# Minibinder substitutions against a Kickxellaceae thioredoxin domain

The site on this thioredoxin domain-containing protein from Kickxellaceae poses a mixed chemical problem. Tryptophan, proline and tyrosine offer nonpolar surface, while the loop backbone and charged side chains around them need polar partners or access to water. A binder must accommodate both. All structures and binding effects described here come from computation, and none from experiment.

Target sequence: MKTLYALFATVLATAASAYTVLDATSFSSETQSGKWLVKYYSPTCPWSKRFAPVWEKVYTDLQDQLAPKDVFFGEVDCKAYRALCDTADIDGYPTVVFYDEGVNKGEVPGGQTYEVLANFAQGL

Starting minibinder, 79 residues: DLEERLKDLMERVEKQFEEMEEKGYALEDIKELFQENKNEYKKIEKEIKKTGGETPETLELFQDFKDLAMTLNKFVRKQ

In silico complex, binder last:
Amino acid sequence: MKTLYALFATVLATAASAYTVLDATSFSSETQSGKWLVKYYSPTCPWSKRFAPVWEKVYTDLQDQLAPKDVFFGEVDCKAYRALCDTADIDGYPTVVFYDEGVNKGEVPGGQTYEVLANFAQGL
Amino acid sequence: DLEERLKDLMERVEKQFEEMEEKGYALEDIKELFQENKNEYKKIEKEIKKTGGETPETLELFQDFKDLAMTLNKFVRKQ
């Protein structure tokens, strides 16, 4: 038998999002090391929609400075992955939670503004 | 049509929240506005359950409203 398998992997360029999109399969493996700021959101919540550009700007401004220090940014879609949000005890959207080496350290206080988030992230 | 009424309620809630951001509503106005929406939601939910009209679409809308209510309650608690 001479079955020639051409493994043609069409790698669709998965443009790495500006921050990590976390789902049920990747959450634990990604967040168990380093320091993570995780945005929990719902795409149908008006406050989540308004927060998105703030989150993007924090990431864009700080990622180059913070990634070498093992500080990372991620997001969870709570409409798609509700169990992750239930486990995190999310009580509203959006909510930013800090994870230190996989340990849930709680919601970032006042983490709805650029200044608070940027200062918090830089102090890690 | 109960599903249509629920969709209209959700659109109205989203529009109201956009107006609150633009106009800077006071906390008490936010509470009152939300209570009116919640009362209408409960009526629609009761009628849908009574008539057996729960569909994947209406169940999704129920959850969306619950998420908004949860978020607003958190906002009120932090004031």
């Amino acid at each position: 038998m001479k079955t020639l398998y051409a493994l043609f992997a069409t790698v669709l360029a998965t443009a790495a999002s500006a921050y990590t999109v976390l789902d049920a399969t990747s959450f634990s493996s990604e967040t168990q090391s380093g320091k993570w700021l995780v945005k929990y959101y719902s795409p149908t919540c008006p406050w989540s929609k308004r927060f998105a550009p703030v989150w993007e700007k924090v990431y864009t401004d700080l990622q180059d400075q913070l990634a070498p220090k093992d500080v990372f940014f991620g997001e969870v879609d709570c409409k798609a992955y509700r169990a992750l949000c239930d486990t995190a005890d999310i009580d509203g959207y959006p909510t930013v939670v800090f994870y230190d080496e996989g340990v849930n350290k709680g919601e970032v206080p006042g983490g709805q503004t650029y200044e608070v988030l940027a200062n918090f992230a830089q102090g890690l | 049509d109960l599903e249509e009424r629920l969709k209209d309620l959700m659109e109205r809630v989203e529009k109201q929240f956009e107006e609150m951001e633009e106009k800077g509503y006071a906390l008490e106005d936010i509470k009152e506005l939300f209570q009116e929406n919640k009362n209408e939601y409960k009526k629609i939910e009761k009628e849908i359950k009574k008539t057996g009209g729960e569909t994947p679409e209406t169940l999704e809308l129920f959850q969306d409203f619950k998420d908004l209510a949860m978020t607003l309650n958190k906002f009120v608690r932090k004031q």

Binder helix 1 meets target Pro46, Trp47 and Arg50. Helix 3 runs from target Lys79 and Arg82, past the loop containing Asp91 and Tyr93, to Glu107. Every substitution is made in the binder, and each trial is compared with the running best, initially the starting design.

## The Pro46 and Trp47 patch of the target and its borders

Trial 1 combines E14Y, L68W and M70Y. Glu14 on helix 1 grazes target Pro46 and Lys49. On helix 3, Leu68 rests against target Cys45 and Pro46, and Met70 covers target Asp91, Gly92 and Tyr93. Predicted affinity falls sharply, and no reliable binding arrangement emerges. Three aromatic rings may be too bulky, although no single substitution can be blamed.

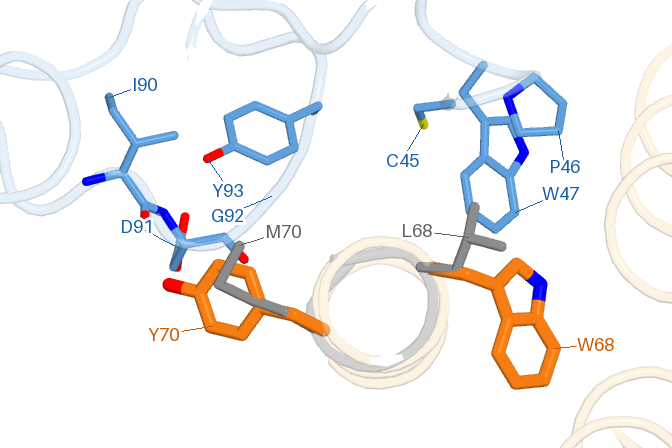
M70Y and L68W are overlaid on the earlier pose near target Pro46, Trp47 and Tyr93, with old side chains in gray, new ones in orange and target residues in blue. Here and below, any dashes link polar atoms that lie close in one sampled model; a bond that most other predictions lack is treated as absent in the text.

Trial 2 makes E21L on helix 1, where the glutamate lies against target Arg50 and forms a salt bridge with it. The substitution is expected to enhance affinity and is carried forward. Leu21 contacts target Pro46, Trp47 and Arg50, so wider nonpolar coverage probably outweighs the lost charge pair. Elsewhere, binder Glu18 gains a salt bridge to target Lys49, and binder Asp64 loses a hydrogen bond to target Thr44.

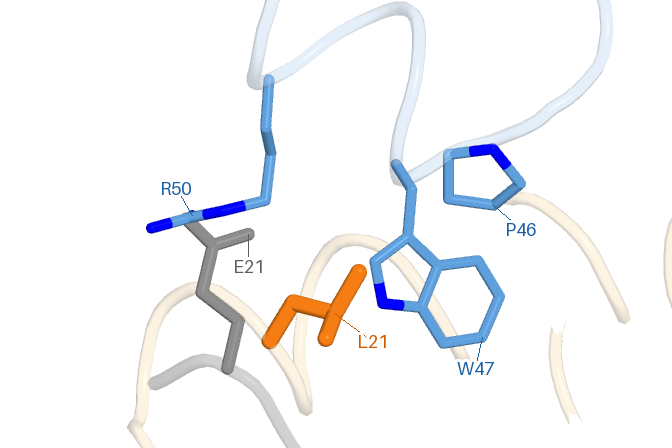
E21L is shown with target Pro46, Trp47 and Arg50.

In trial 3, D64L replaces a helix 3 aspartate that forms a salt bridge with target Lys79. The calculation strongly disfavors it. The binder can no longer be placed with confidence, possibly because leucine offers nothing to the lysine's charge.

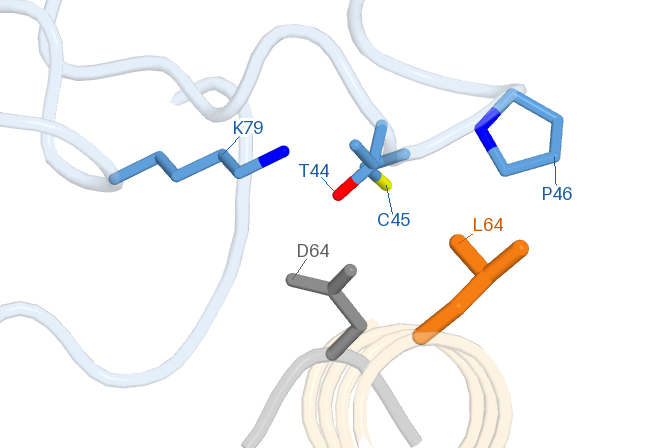
D64L appears beside target Thr44, Cys45, Pro46 and Lys79.

Trial 4 tests E14I, at a glutamate that only brushes target Thr44 and Pro46. The variant comes out ahead in the prediction and becomes the running best. Ile14 touches the same residues just as lightly, so the contacts do not explain the gain.

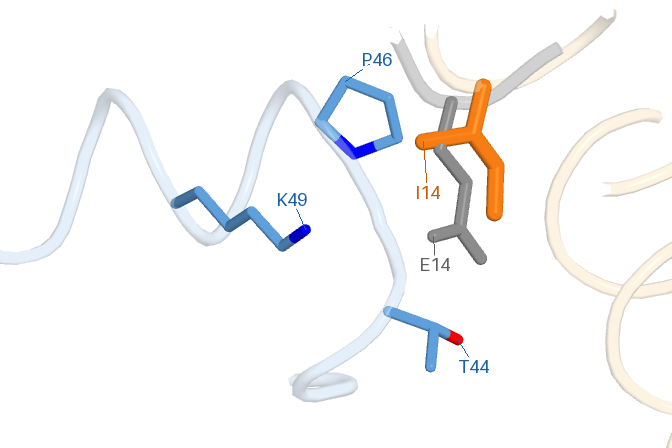
E14I is shown near target Thr44, Pro46 and Lys49.

## Helix 3 along the target's Tyr93 loop

Trial 5 makes T71L. Binder Thr71 sits against target Trp47 and Tyr93 and hydrogen-bonds to the latter's backbone. The substitution is predicted to be very harmful, leaving no dependable model of the complex. Leucine is larger and lacks a hydroxyl, so it may both crowd the site and strand a polar backbone group.

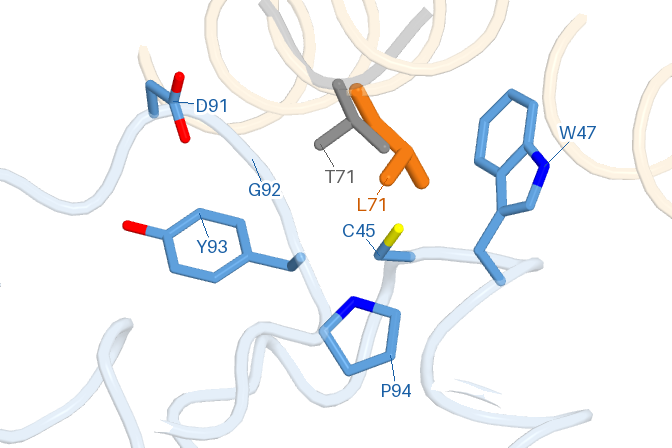
T71L is overlaid on the earlier pose among target Cys45, Trp47, Tyr93 and Pro94.

Trial 6 introduces R77Y at an arginine that forms a salt bridge with target Asp91. This is expected to reduce affinity greatly. Tyr77 makes no persistent target contact, and several helix 1 contacts rearrange. Loss of the charge pair is the likely cause.

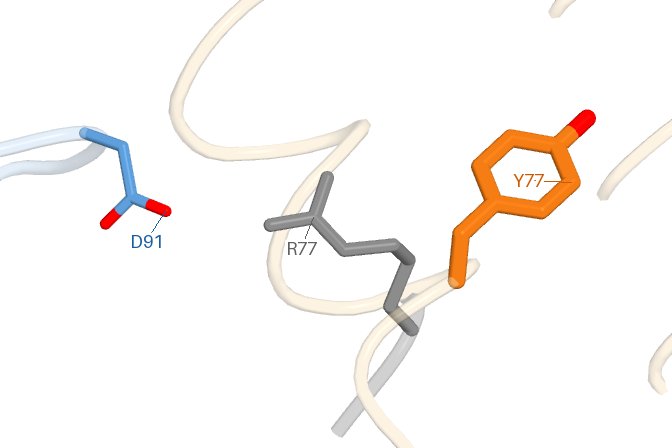
R77Y is shown with target Asp91.

In trial 7, F75Q replaces a phenylalanine lying against target Trp47. Predicted affinity rises, and the substitution is kept. Gln75 also lies against Trp47, so the contacts give no clear reason. A smaller, polar side chain may be easier to accommodate beside the loop.

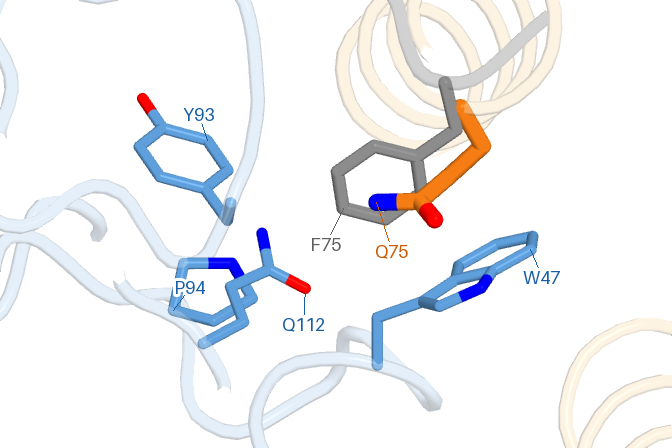
F75Q appears with target Trp47, Tyr93, Pro94 and Gln112.

Trial 8 tests T71W, with the threonine now touching target Cys45, Trp47 and Tyr93 and still bonded to the Tyr93 backbone. The variant comes out far behind in the prediction, and its placement on the target is uncertain. An indole ring probably cannot fit where the helix approaches the loop so closely.

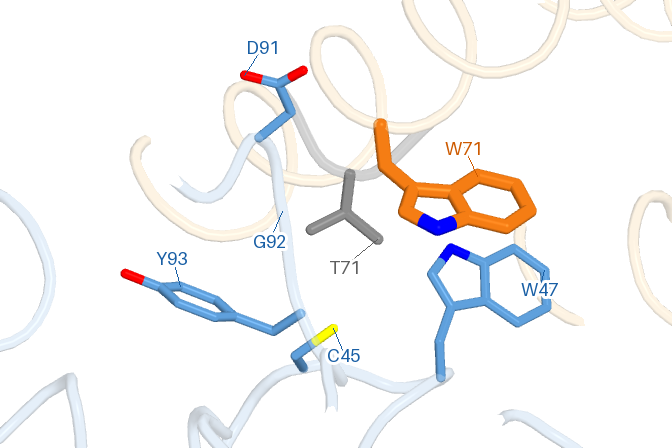
T71W is shown among target Cys45, Trp47, Gly92 and Tyr93.

Trial 9 makes K78R near the binder's C terminus, where the lysine has only a glancing contact with target Gln112. The calculation favors the substitution, which joins the running best. Arg78 hydrogen-bonds to the backbone of target Pro94, forms a salt bridge with Glu107 and rests against Gln112. Its broad guanidinium group can serve several partners, which probably outweighs the loss of a hydrogen bond between binder Lys74 and target Thr95.

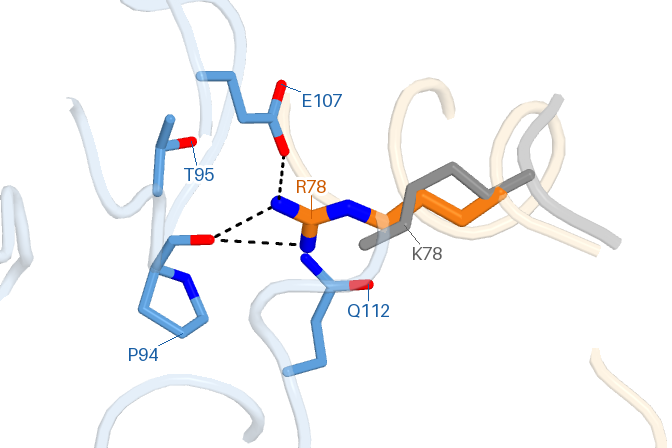
K78R is shown with target Pro94, Thr95, Glu107 and Gln112.

In trial 10, T71S removes a methyl group from the threonine that contacts target Trp47 and bonds to the Tyr93 backbone. The substitution is predicted to be harmless but offers no gain, so threonine stays. Serine preserves those contacts, while binder Gln75 and Arg77 gain hydrogen bonds to the loop backbone. Small size and a hydroxyl appear to matter more than the methyl.

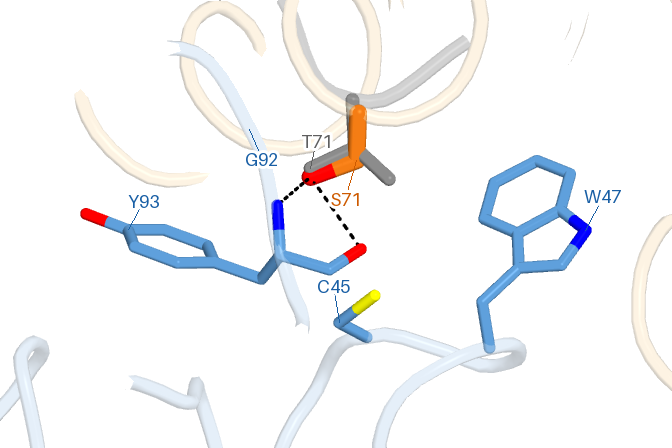
T71S appears beside target Cys45, Trp47, Gly92 and Tyr93.

Trial 11 combines L72I, K74Y and R77K. Leu72 touches target Trp47, Lys74 forms salt bridges with target Asp91 and Glu107, and Arg77 also pairs with Asp91. Predicted affinity falls. Ile72 keeps its contact, Tyr74 trades the salt bridges for hydrogen bonds to target Thr95 and Glu107, and Lys77 has no lasting partner. Binder Arg78 also loses its bond to target Pro94. Weaker charge pairing is a plausible cause, but the three effects cannot be separated.

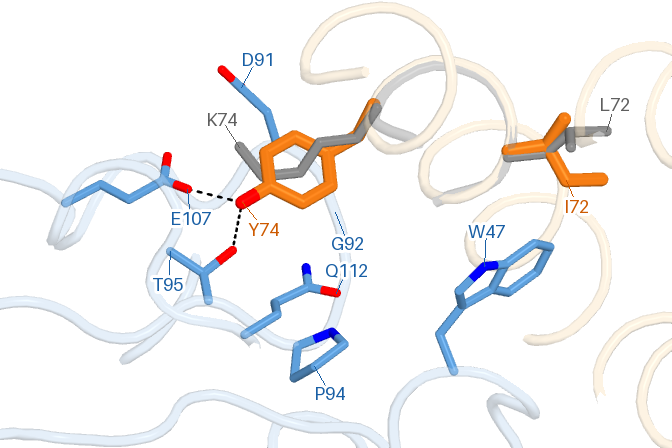
K74Y and L72I are shown with target Trp47, Asp91, Thr95 and Glu107.

Trial 12 makes M70D at the methionine covering target Asp91, Gly92 and Tyr93. Predicted affinity is essentially unchanged, and methionine is retained. Asp70 only skims target Asp91 and Gly92, suggesting that the methionine's packing contributes little.

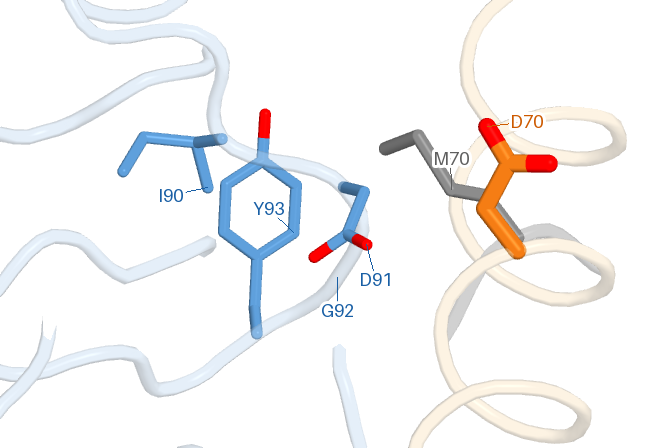
M70D is shown along the target loop from Ile90 to Tyr93.

## The central patch and its charged flanks

Trial 13 combines F17V, E22D and T71S. On helix 1, Phe17 lies against target Pro46 and Trp47, and Glu22 scarcely reaches target Arg50. Thr71 contacts target Trp47 and Tyr93 as before. The set is favored by the calculation, and all three are carried forward. Val17 and Ser71 preserve the old contacts, Asp22 forms a salt bridge with target Arg50, and binder Arg77 gains a hydrogen bond to the backbone of target Asp91. Since T71S alone is neutral, the helix 1 substitutions probably contribute, but neither is tested separately.

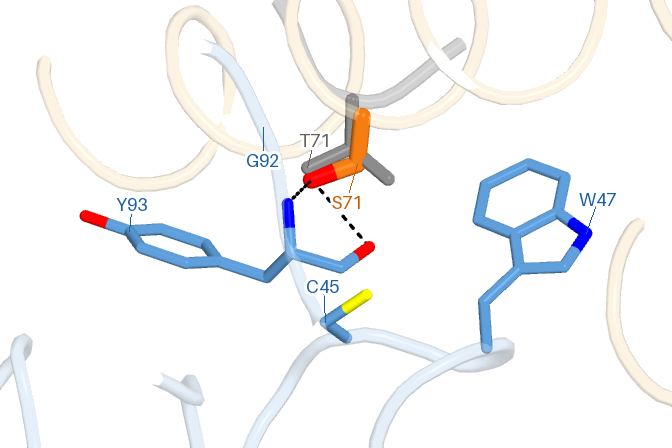
T71S is shown among target Cys45, Trp47, Gly92 and Tyr93.

Trial 14 tests K74R. The lysine touches target Asp91, Gly92 and Thr95 and pairs with the charges of Asp91 and Glu107. The substitution is expected to reduce affinity. Arg74 keeps both salt bridges and adds hydrogen bonds to target Thr95 and the Pro94 backbone, but binder Arg78 loses its own bond to Pro94. The two arginines may compete for one carbonyl, so a local gain comes at a neighbor's expense.

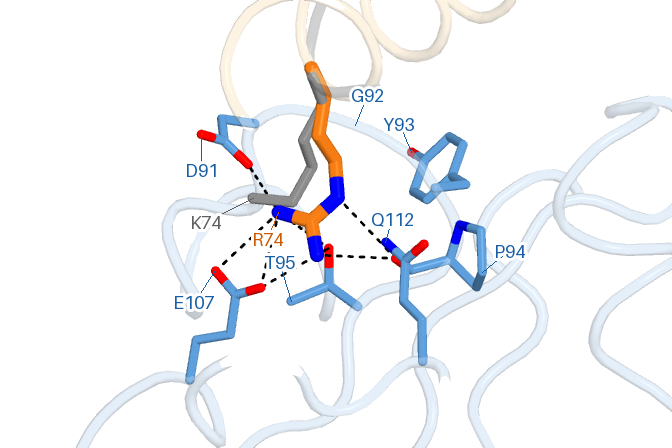
K74R appears with target Asp91, Pro94, Thr95 and Glu107.

In trial 15, E60Y replaces a helix 3 glutamate that rests against target Lys79 in a salt bridge. The variant comes out level in the prediction and is not adopted. Tyr60 keeps the contact without the charge pair, and binder Asp64 regains its hydrogen bond to target Thr44. Asp64 may be a sufficient partner for the lysine.

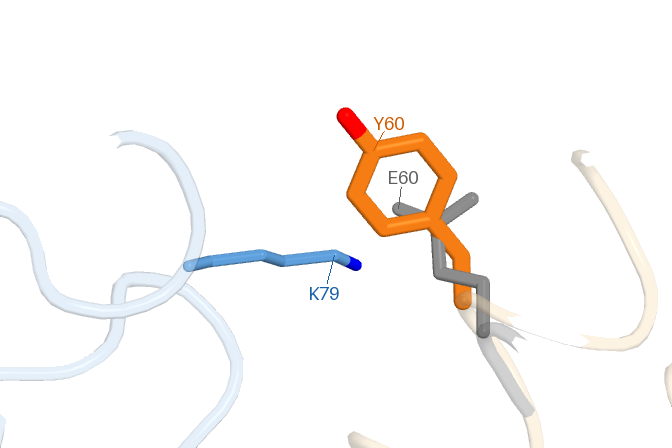
E60Y is shown beside target Lys79.

Trial 16 makes I14L, where isoleucine lightly touches target Thr44, Pro46 and Lys49. The calculation has no clear preference, so isoleucine remains. Leu14 settles against target Pro46, and binder Glu18 gains interactions with target Arg50. These additions at the rim apparently bring little net benefit.

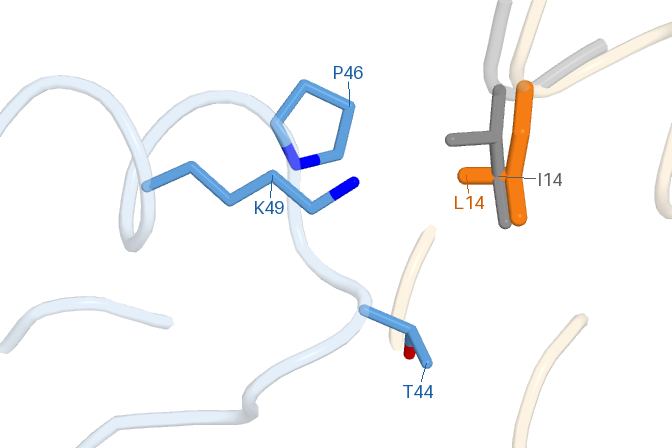
I14L is shown near target Thr44, Pro46 and Lys49.

Trial 17 introduces M70L at the methionine spanning target Asp91 to Tyr93. Predicted affinity holds steady, and the running best is unchanged. Like aspartate, leucine makes only marginal contact with target Asp91 and Gly92. Similar results from such different side chains suggest a permissive position.

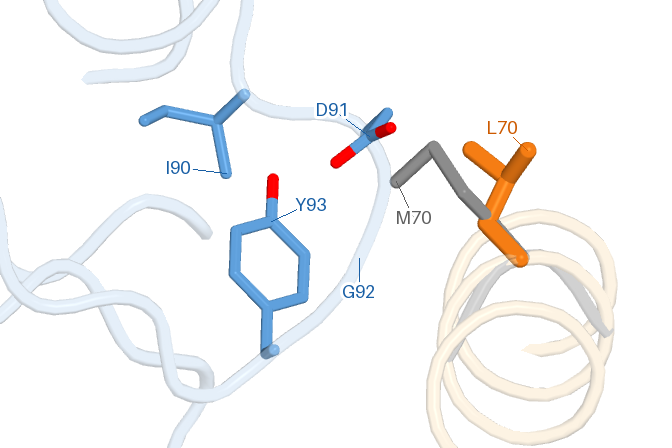
M70L appears along target Ile90, Asp91, Gly92 and Tyr93.

In trial 18, S71R replaces the serine that sits against target Trp47 and Tyr93 and bonds to the loop backbone. The substitution is strongly disfavored by the calculation, and no well-defined complex results. As with leucine and tryptophan, excess size and loss of the hydroxyl are the likely reasons.

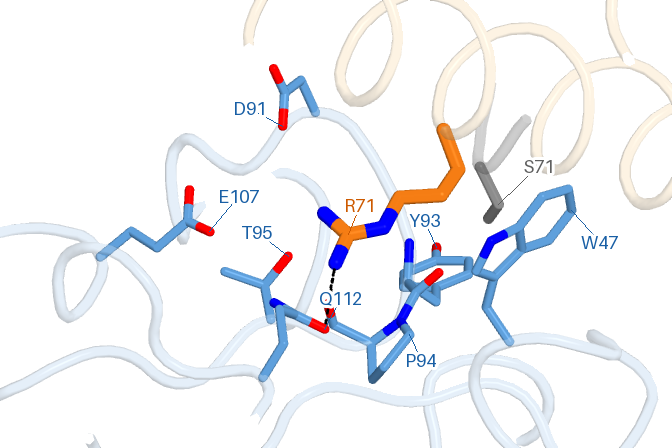
S71R is shown with target Trp47, Asp91, Tyr93 and Glu107.

Trial 19 tests E18D on helix 1, where glutamate touches target Pro46 and forms a salt bridge with Lys49. The substitution is predicted to be harmless, without an advantage, and is not kept. Asp18 retains both contacts, adds a salt bridge to target Arg50 and hydrogen-bonds to it through the binder backbone. The contacts do not explain the lack of gain, although binder Asp22 already pairs with that arginine.

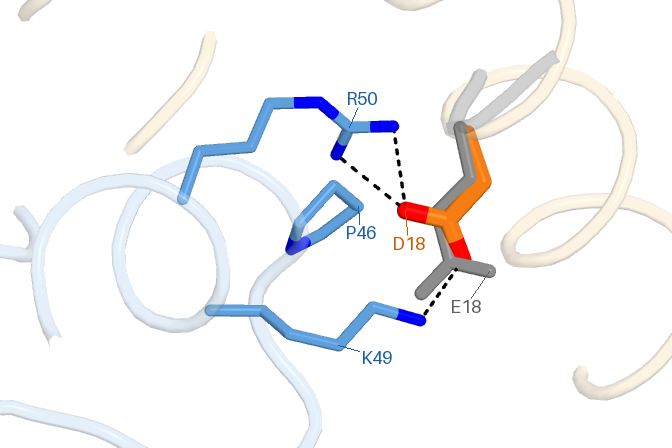
E18D is shown with target Pro46, Lys49 and Arg50.

## The whole interface

The overall best is the design from trial 13, carrying E14I, F17V, E21L, E22D, T71S, F75Q and K78R. It comes out far ahead of the starting design in the prediction, and its interface is modelled with confidence.

Final sequence: DLEERLKDLMERVIKQVEEMLDKGYALEDIKELFQENKNEYKKIEKEIKKTGGETPETLELFQDFKDLAMSLNKQVRRQ

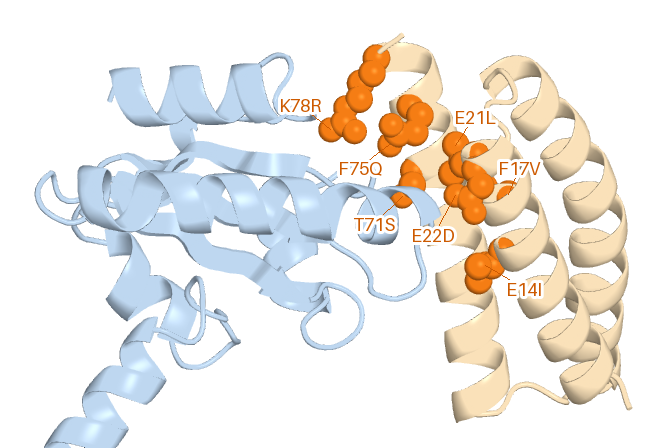
The final complex is shown with the target in pale blue, the binder in pale orange and the side chains that differ from the start as orange spheres.

At the center, the predictions favor a small hydroxyl side chain, serine or threonine, at binder position 71 to hydrogen-bond to the backbone of target Tyr93. Around it, binder Val17, Leu21, Leu27, Ile30, Leu68 and Leu72 give aliphatic cover to target Pro46 and Trp47. Glutamine is preferred to phenylalanine at binder position 75, and in the final model it also bonds to the Tyr93 backbone.

On the flanks, the predictions favor complementary charge. Binder Lys74, Arg77 and Arg78 engage target Asp91, Glu107 and the loop backbone. Binder Asp64 pairs with target Lys79 and appears more important than Glu60. Binder Glu18, Asp22 and Asp67 meet target Lys49, Arg50 and Arg82, respectively, although the value of each pair is not isolated. At the rim, binder position 14 does about equally well with isoleucine or leucine, and positions 60 and 70 tolerate the single substitutions tried.

The predictions argue against larger side chains at binder position 71, against exchanging Asp64 or Arg77 for a bulky uncharged residue, and against an arginine at 74 that may displace Arg78 from the target backbone. Added contacts alone do not reliably raise predicted affinity at this site.